# Shaping a minibinder against a Streptomyces DUF4352 protein

The target was a DUF4352 domain-containing protein from Streptomyces, or possibly one domain of it. Its site combined strands, carrying Glu116, His127, Arg181 and Ser198, with loops carrying Ala178, Phe179, Pro200, Phe201 and Leu213.

Target sequence: MISEPELLGGAGVPAPRAGDTVAGGADPSGDGRRTAPSRRPWLWALGGAVAASAVWAGGLHAYANRATDLQGYRVSRNLCLDARFTVLGGALGVRKGATASVDEQPALDRAHCSFELDGRGKDDAYHVTVSYLLHKETDPGVEFDALRRPYAPDGDGRTIERTDGIGERAHLVVPTEAFPRMELSVLDGPAELEVAVSAPFVPAGDDGDEVLLPDPEALMALEDHVIEDTRRLMARLKQPA

Starting binder: GYDELERYIKENMSPESLWNMRQVYKLFRKLGPDSPKVRKIVEEYLELQARLYPPEIVERLYELVKEVFYDQ

This is the structural model for those sequences.
Amino acid sequence: MISEPELLGGAGVPAPRAGDTVAGGADPSGDGRRTAPSRRPWLWALGGAVAASAVWAGGLHAYANRATDLQGYRVSRNLCLDARFTVLGGALGVRKGATASVDEQPALDRAHCSFELDGRGKDDAYHVTVSYLLHKETDPGVEFDALRRPYAPDGDGRTIERTDGIGERAHLVVPTEAFPRMELSVLDGPAELEVAVSAPFVPAGDDGDEVLLPDPEALMALEDHVIEDTRRLMARLKQPA
Amino acid sequence: GYDELERYIKENMSPESLWNMRQVYKLFRKLGPDSPKVRKIVEEYLELQARLYPPEIVERLYELVKEVFYDQ
Repeated sequence: MISEPELLGGAGVPAPRAGDTVAGGADPSGDGRRTAPSRRPWLWALGGAVAASAVWAGGLHAYANRATDLQGYRVSRNLCLDARFTVLGGALGVRKGATASVDEQPALDRAHCSFELDGRGKDDAYHVTVSYLLHKETDPGVEFDALRRPYAPDGDGRTIERTDGIGERAHLVVPTEAFPRMELSVLDGPAELEVAVSAPFVPAGDDGDEVLLPDPEALMALEDHVIEDTRRLMARLKQPA
Repeated sequence: GYDELERYIKENMSPESLWNMRQVYKLFRKLGPDSPKVRKIVEEYLELQARLYPPEIVERLYELVKEVFYDQ
């Protein structure tokens, strides 16, 4: 995934409902009512203006309050505390170097965590990134699928598979040979999660004068670990912090 | 030097890009500057970042990478 996805996803899909306030250009002076007898003609004009203002205010309130059902998902103020990843850690090692960030906006909350899982041998730590987007104003479903459509236009090495059994939709990507990276993207209502696991270069040969690049099958052996840890993260994000 | 390259990546690029560079540098230290494998991996790293970042970031990255991996 491109490091600019934060810029791309962070564009904060503005709700088109912030539409024109022009539509209410009602002309209060369209009150030919001044031809009425002089008893209380301004009271009828005032009553009309008040009623129109109330309808306009109520309409704006209802439109503004049509926010997305968050389905119990909350913001994560430190995603590294919510994303425990103990299943993956059991396979790969001790968690180190955790770095968290969060950006809360009216339309979209974003949280990020990166860490290493430092395993049994020297120089075999895996790198894990976790991203959590909580869409508060729009349905992300169309964009989620469009950004993950299985295109491989220049043999960029991406394989994109739909993965069932987690969230509403999920995609698994295993990219190129040099820097193999398994990515699980999950959409569940307003919540969009991305977990990426990168494997280390491993010394090889009799005296370690050769390096093996990890192959995608070694990363795919971790698929079920990543899915389970992601499932646990999703459940935790529906509980109080 | 490498410290400057690492700092640049840390400040301008993703944590994953930084981690990948650390893997590349580990390979370089192990195999040395004349290794065809090191040269191939450095080139692939740069190609990957060029797909992910705008040209102004990548051009500076390329300069720093040349200083560390080629001007030795």

The 72-residue binder met this site with its second and third helices. All structures here were computed, and each mutation's effect was inferred from the predicted interface rather than measured. Every variant was built on and compared with the best design so far, called the template. Mutated positions always belong to the binder.

## 1. Positions 23 and 37

The first variant put glutamate in place of Gln23 and isoleucine in place of Lys37. Gln23, in helix 2, had rested on the target's Pro200 and Phe201, while Lys37, in helix 3, grazed Glu210 and Val211.

Upon these mutations, the complex was predicted to form less readily. Glu23 kept only Phe201, and Ile37 made no lasting contact. A charge beside nonpolar rings may have been costly, though either mutation could be responsible.

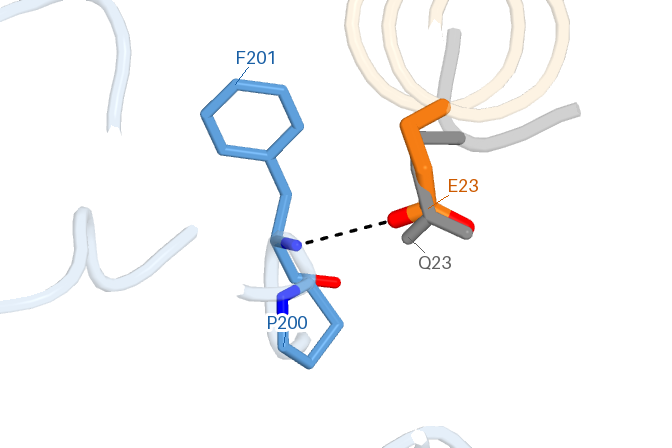
Glutamate in place of Gln23 near Pro200 and Phe201, with the old side chain gray, the new one orange and target residues blue. Dashes in these pictures mark polar contacts in a single prediction; some don't hold up in repeat predictions, and the text doesn't count them.

## 2. Position 23

Next came tryptophan in place of Gln23, the neighbor of the target's Pro200 and Phe201.

The predicted binding verdict was strongly unfavorable. The binder could not be placed with confidence, so its contacts were unknown. The bulky indole may not have fitted against this loop.

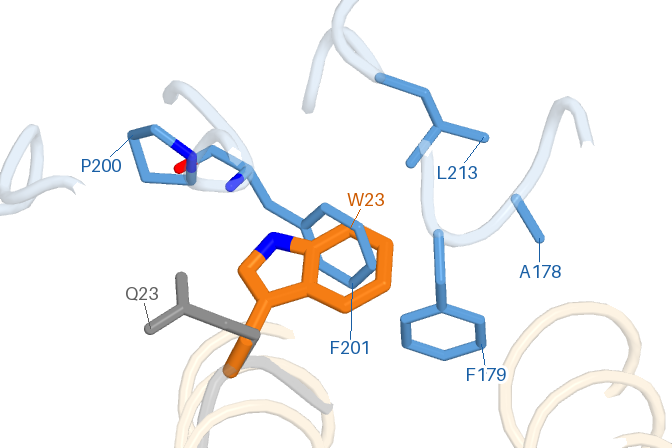
Tryptophan in place of Gln23, with the target's Phe179, Pro200 and Phe201.

## 3. Positions 26 and 44

This variant had valine in place of Lys26, which lay against the target's Asp123, and methionine in place of Glu44, which touched Ala178.

Carrying both, the binder was predicted to interact far more weakly than the template, and no reliable pose emerged. Two charged side chains went at once, so their effects could not be separated.

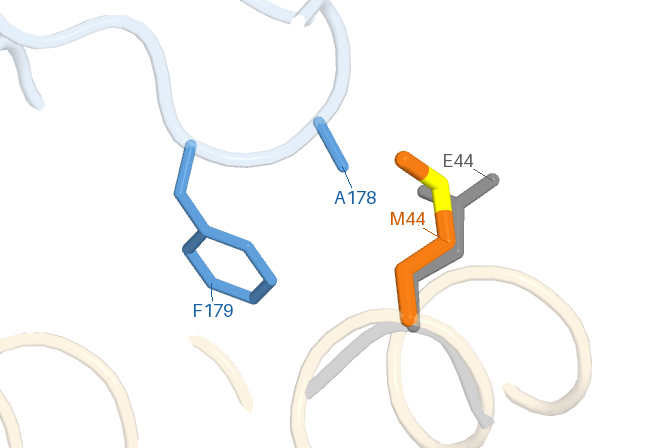
Methionine in place of Glu44, with the target's Ala178 and Phe179.

## 4. Positions 16 and 19

Helix 2 received tyrosine in place of Glu16 and asparagine in place of Trp19. Glu16 had formed a salt bridge with the target's Arg181 and a hydrogen bond with Ser198. Trp19 had spread across Glu116, Tyr126, His127 and Ser198 through Pro200.

With this pair, predicted recognition continued about unaltered, and the template stayed. The pose shifted: Tyr16 lay on Glu116, His127, Ser198 and Ala199, hydrogen-bonding to Ala199's backbone, while Asn19 touched Asp123. Tyrosine apparently compensated by occupying much of the tryptophan's former patch.

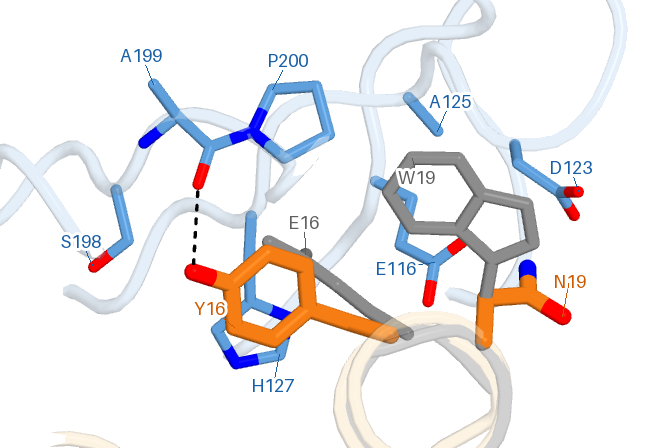
Tyrosine in place of Glu16 and asparagine in place of Trp19, with the target's Glu116, Asp123, His127 and Ser198.

## 5. Positions 20 and 52

Here valine went in place of both Asn20, which leaned on the target's Phe179, and Leu52, which had no lasting target contact.

Swapping these in gave a weaker predicted binder. Val20 still touched Phe179 and Val52 stayed clear, but the binder's Val24 and Tyr45 left Phe179. Valine suits helices poorly, so either mutation might have disturbed the packing.

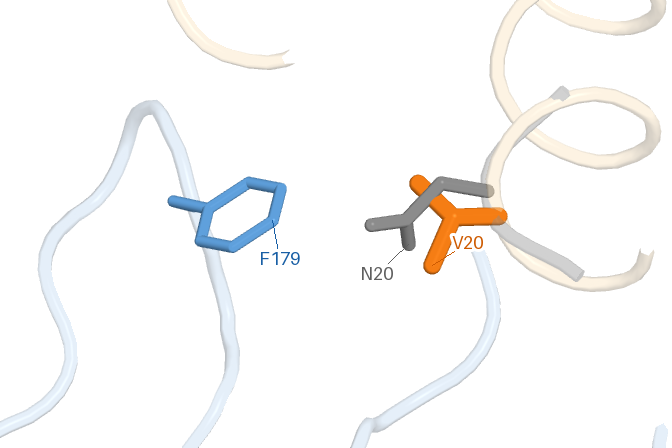
Valine in place of Asn20, with the target's Phe179.

## 6. Positions 31 and 47

This variant introduced glutamine in place of Leu31, which sat against the target's Asp209, and alanine in place of Glu47, which had no regular partner on the target.

Upon these mutations, the complex was predicted to form more readily, and the variant became the template. Neither new residue held a target contact. Elsewhere, the binder's Lys26 reached Pro203, and Lys40 and Ile41 reached Ala178, while Glu16 lost its bond to Ser198 but kept its salt bridge. Removing a greasy residue from beside an aspartate may have helped, as may alanine's preference for helices, but neither was tested alone.

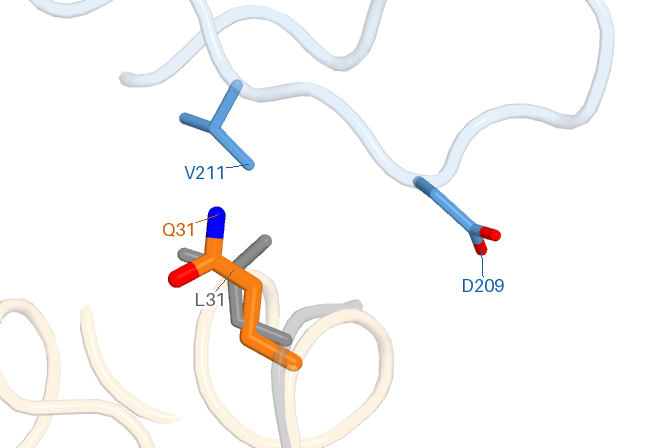
Glutamine in place of Leu31, with the target's Asp209 and Val211.

## 7. Positions 16 and 31

Histidine went in place of Glu16, which now touched the target's His127 and paired with Arg181. Leucine returned in place of Gln31, which had stood free of the target.

For this pair, the computed binding verdict was strongly unfavorable, with no trustworthy pose. The starting design had docked with Leu31, making the loss of glutamate's charge the likelier cause.

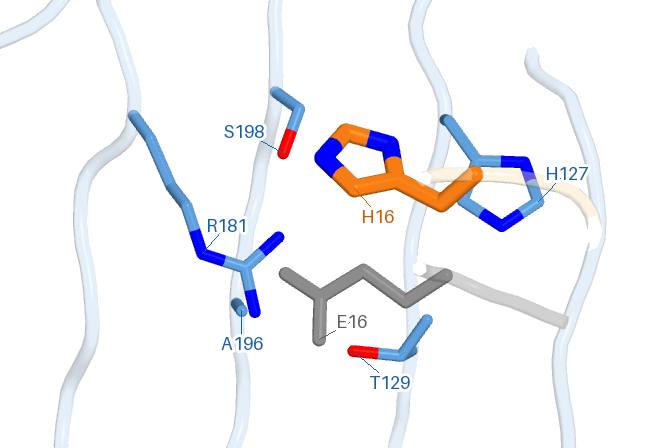
Histidine in place of Glu16, with the target's His127, Arg181 and Ser198.

## 8. Positions 15 and 20

The mutations were asparagine in place of Pro15, which touched the target's Ser114, and glutamine in place of Asn20, which touched Phe179.

Carrying them, the binder roughly matched the template in predicted binding, and neither was kept. Asn15 hydrogen-bonded to Thr99 and Ser114, and Gln20 stayed on Phe179. The binder's Lys40 and Glu44 lost contacts, perhaps offsetting the new bonds.

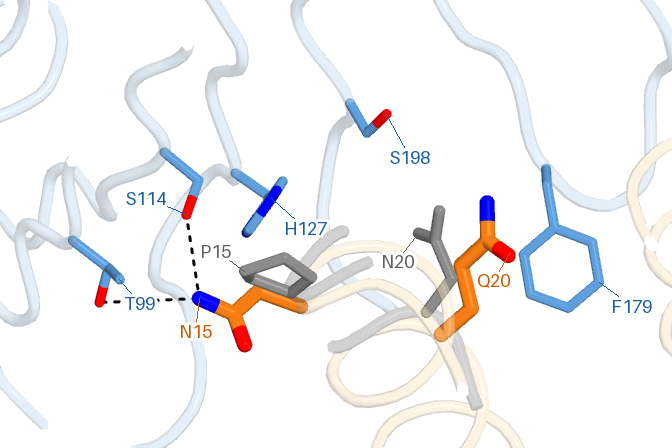
Asparagine in place of Pro15 and glutamine in place of Asn20, with the target's Thr99, Ser114 and Phe179.

## 9. Position 24

This variant placed lysine in place of Val24, which only brushed the target's Phe201.

With lysine there, predicted recognition deteriorated sharply. Lys24 skimmed Ala178 and Phe201, while the binder's Asn20 left Phe179 and Ile41 left Leu213. A long, charged side chain probably sat poorly in these nonpolar surroundings.

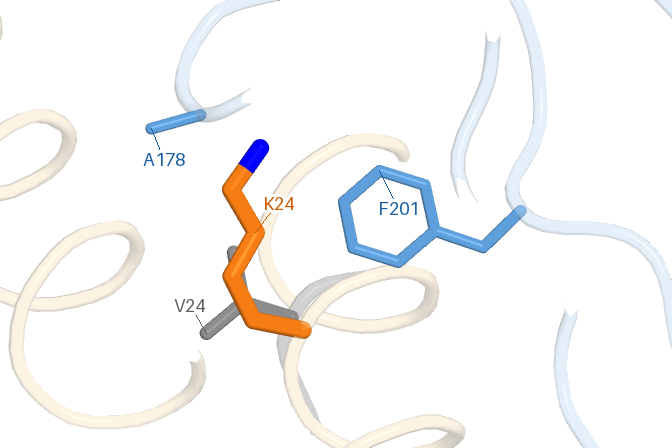
Lysine in place of Val24, with the target's Ala178 and Phe201.

## 10. Position 16

Asparagine went in place of Glu16, the partner of the target's His127 and Arg181.

This swap left a far weaker predicted binder, without a dependable pose. Shorter and neutral, asparagine could not reproduce the salt bridge, which probably explained the loss.

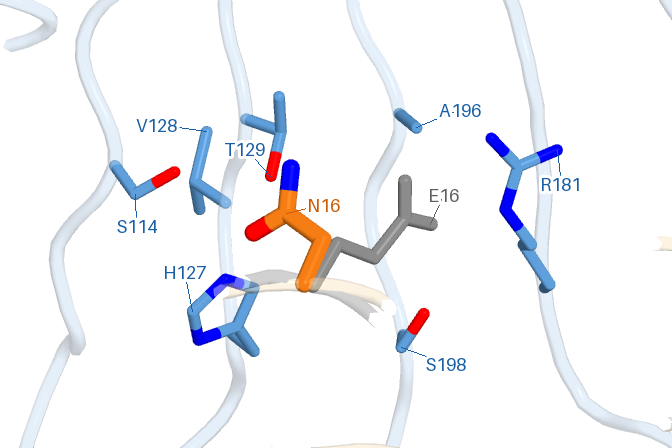
Asparagine in place of Glu16, with the target's His127, Thr129 and Arg181.

## 11. Position 24

The next mutation was isoleucine in place of Val24, at the edge of the target's Phe201.

Upon this change, the modelled complex formed less readily. Ile24 still just grazed Phe201, but the binder's Trp19 lost Pro200, and Lys26 lost Pro203 and its hydrogen bond to Phe201's backbone. Together with the lysine result, this suggested little room for anything larger than valine.

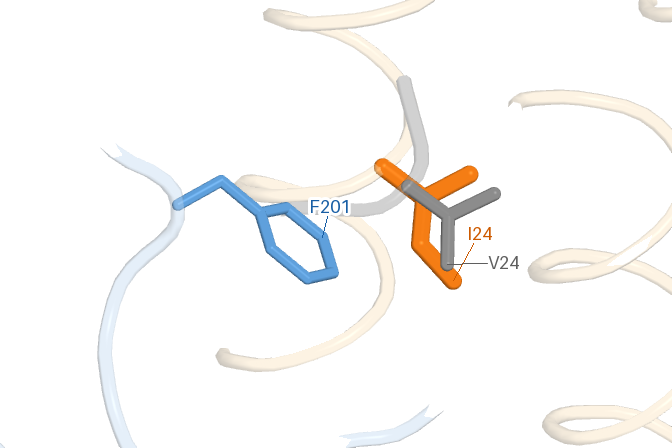
Isoleucine in place of Val24, with the target's Phe201.

## 12. Positions 16 and 45

This variant combined tyrosine in place of Glu16, which paired with the target's Arg181, and glycine in place of Tyr45, which lay on Phe179.

Here the predicted binding verdict was strongly unfavorable. Tyr16 touched His127, Phe179, Arg181 and Ser198 without a salt bridge, and Gly45 made no lasting contact. Glycine may have loosened helix 3. Also, unlike in variant 4, Trp19 was still present, perhaps denying tyrosine its earlier patch.

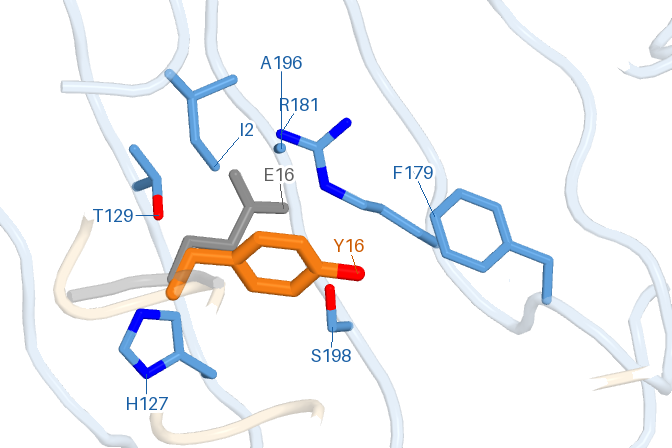
Tyrosine in place of Glu16, with the target's His127, Phe179, Arg181 and Ser198.

## 13. Position 16

Lysine went in place of Glu16, opposite the target's His127 and Arg181.

Carrying lysine, the binder was expected to interact far more weakly than the template, and its placement was uncertain. Reversing the charge presumably turned attraction to Arg181 into repulsion.

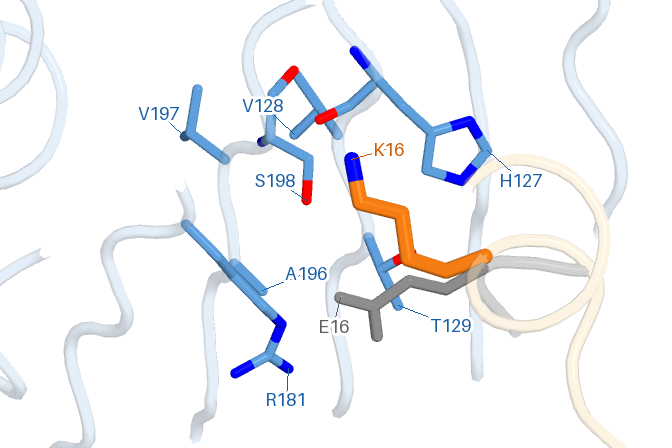
Lysine in place of Glu16, with the target's His127, Arg181 and Ser198.

## 14. Position 16

Another variant had arginine in place of Glu16, the salt-bridge partner of the target's Arg181.

With this mutation, predicted recognition deteriorated steeply, and no credible pose was found. Arginines can stack on each other, but that apparently could not replace an opposite charge here.

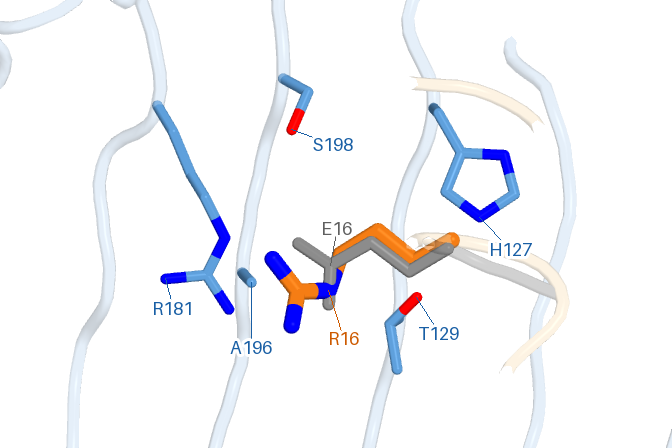
Arginine in place of Glu16, with the target's His127, Thr129 and Arg181.

## 15. Position 51

Helix 3 received methionine in place of Arg51, which lay against the target's Arg158 despite their like charges.

Swapping it in produced a weaker predicted binder. Met51 did not engage the target, the binder's Lys40 left Ala178, and Glu44 lost Thr176 and Phe179. The contact between the arginines may have steadied the helix enough to outweigh their repulsion.

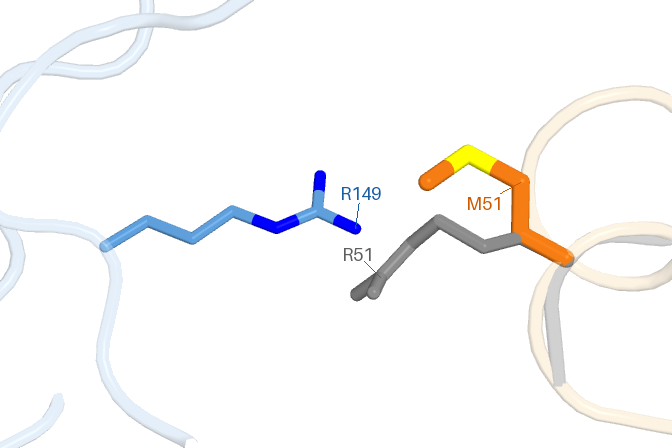
Methionine in place of Arg51, with the target's Arg149.

## 16. Position 48

This variant put tyrosine in place of Leu48, which rested on the target's Phe179 and Arg181 from helix 3.

Upon this mutation, the complex was predicted to form more readily, and it became the template. Tyr48 kept both contacts and added a hydrogen bond to Arg181, although the binder's Asn20 and Tyr45 left Phe179. A ring with a polar tip probably suited these adjoining aromatic and charged residues better than leucine did.

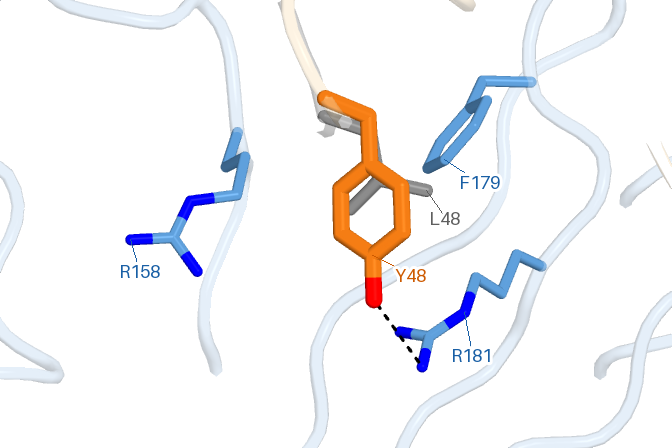
Tyrosine in place of Leu48, with the target's Arg158, Phe179 and Arg181.

## 17. Position 3

Glutamate went in place of Asp3, a helix 1 residue with no lasting target contact.

The predicted binding verdict was neutral, and the template stayed. Glu3 likewise remained clear of the target, so the extra length presumably mattered little.

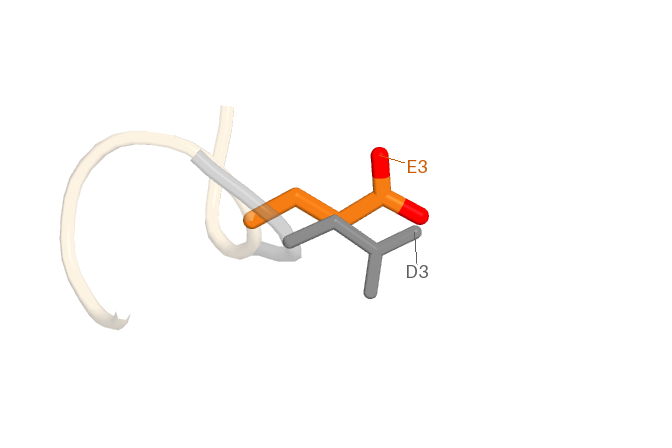
Glutamate in place of Asp3, with no target residue near enough to draw.

## What this target wants

The best design was variant 16, carrying Gln31, Ala47 and Tyr48. Its interface was modelled with confidence, and its predicted binding was far better than at the start.

Final binder: GYDELERYIKENMSPESLWNMRQVYKLFRKQGPDSPKVRKIVEEYLAYQARLYPPEIVERLYELVKEVFYDQ

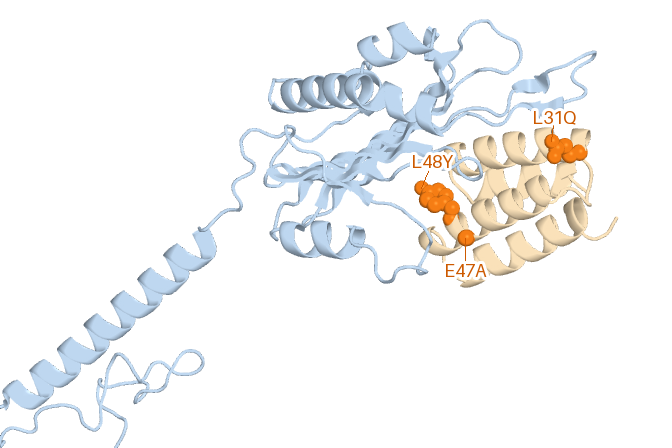
The final complex, with the target pale blue, the binder pale orange and side chains that differ from the start as orange spheres.

The predictions favored engaging the target's Arg181 from both helices, with glutamate at binder position 16 for a salt bridge and tyrosine at 48 for a hydrogen bond and packing on Phe179. Neutral or positive residues at 16 fared badly, except when tyrosine accompanied the replacement of Trp19 in a shifted pose. Otherwise, Trp19 covered the patch around His127 and Pro200.

Along the target's loops, the favored design used the binder's Gln23 and Lys26 to hydrogen-bond to Phe201's backbone. Nonpolar Leu27 and Ile41 lay on Phe201 and Leu213, and Glu44 on Ala178 and Phe179, though none of these three was mutated alone. Glutamine at 31 and alanine at 47 were favored as a pair.

The predictions argued against tryptophan at 23, enlarging Val24, and trading Arg51 for methionine, even though that arginine faced a like charge.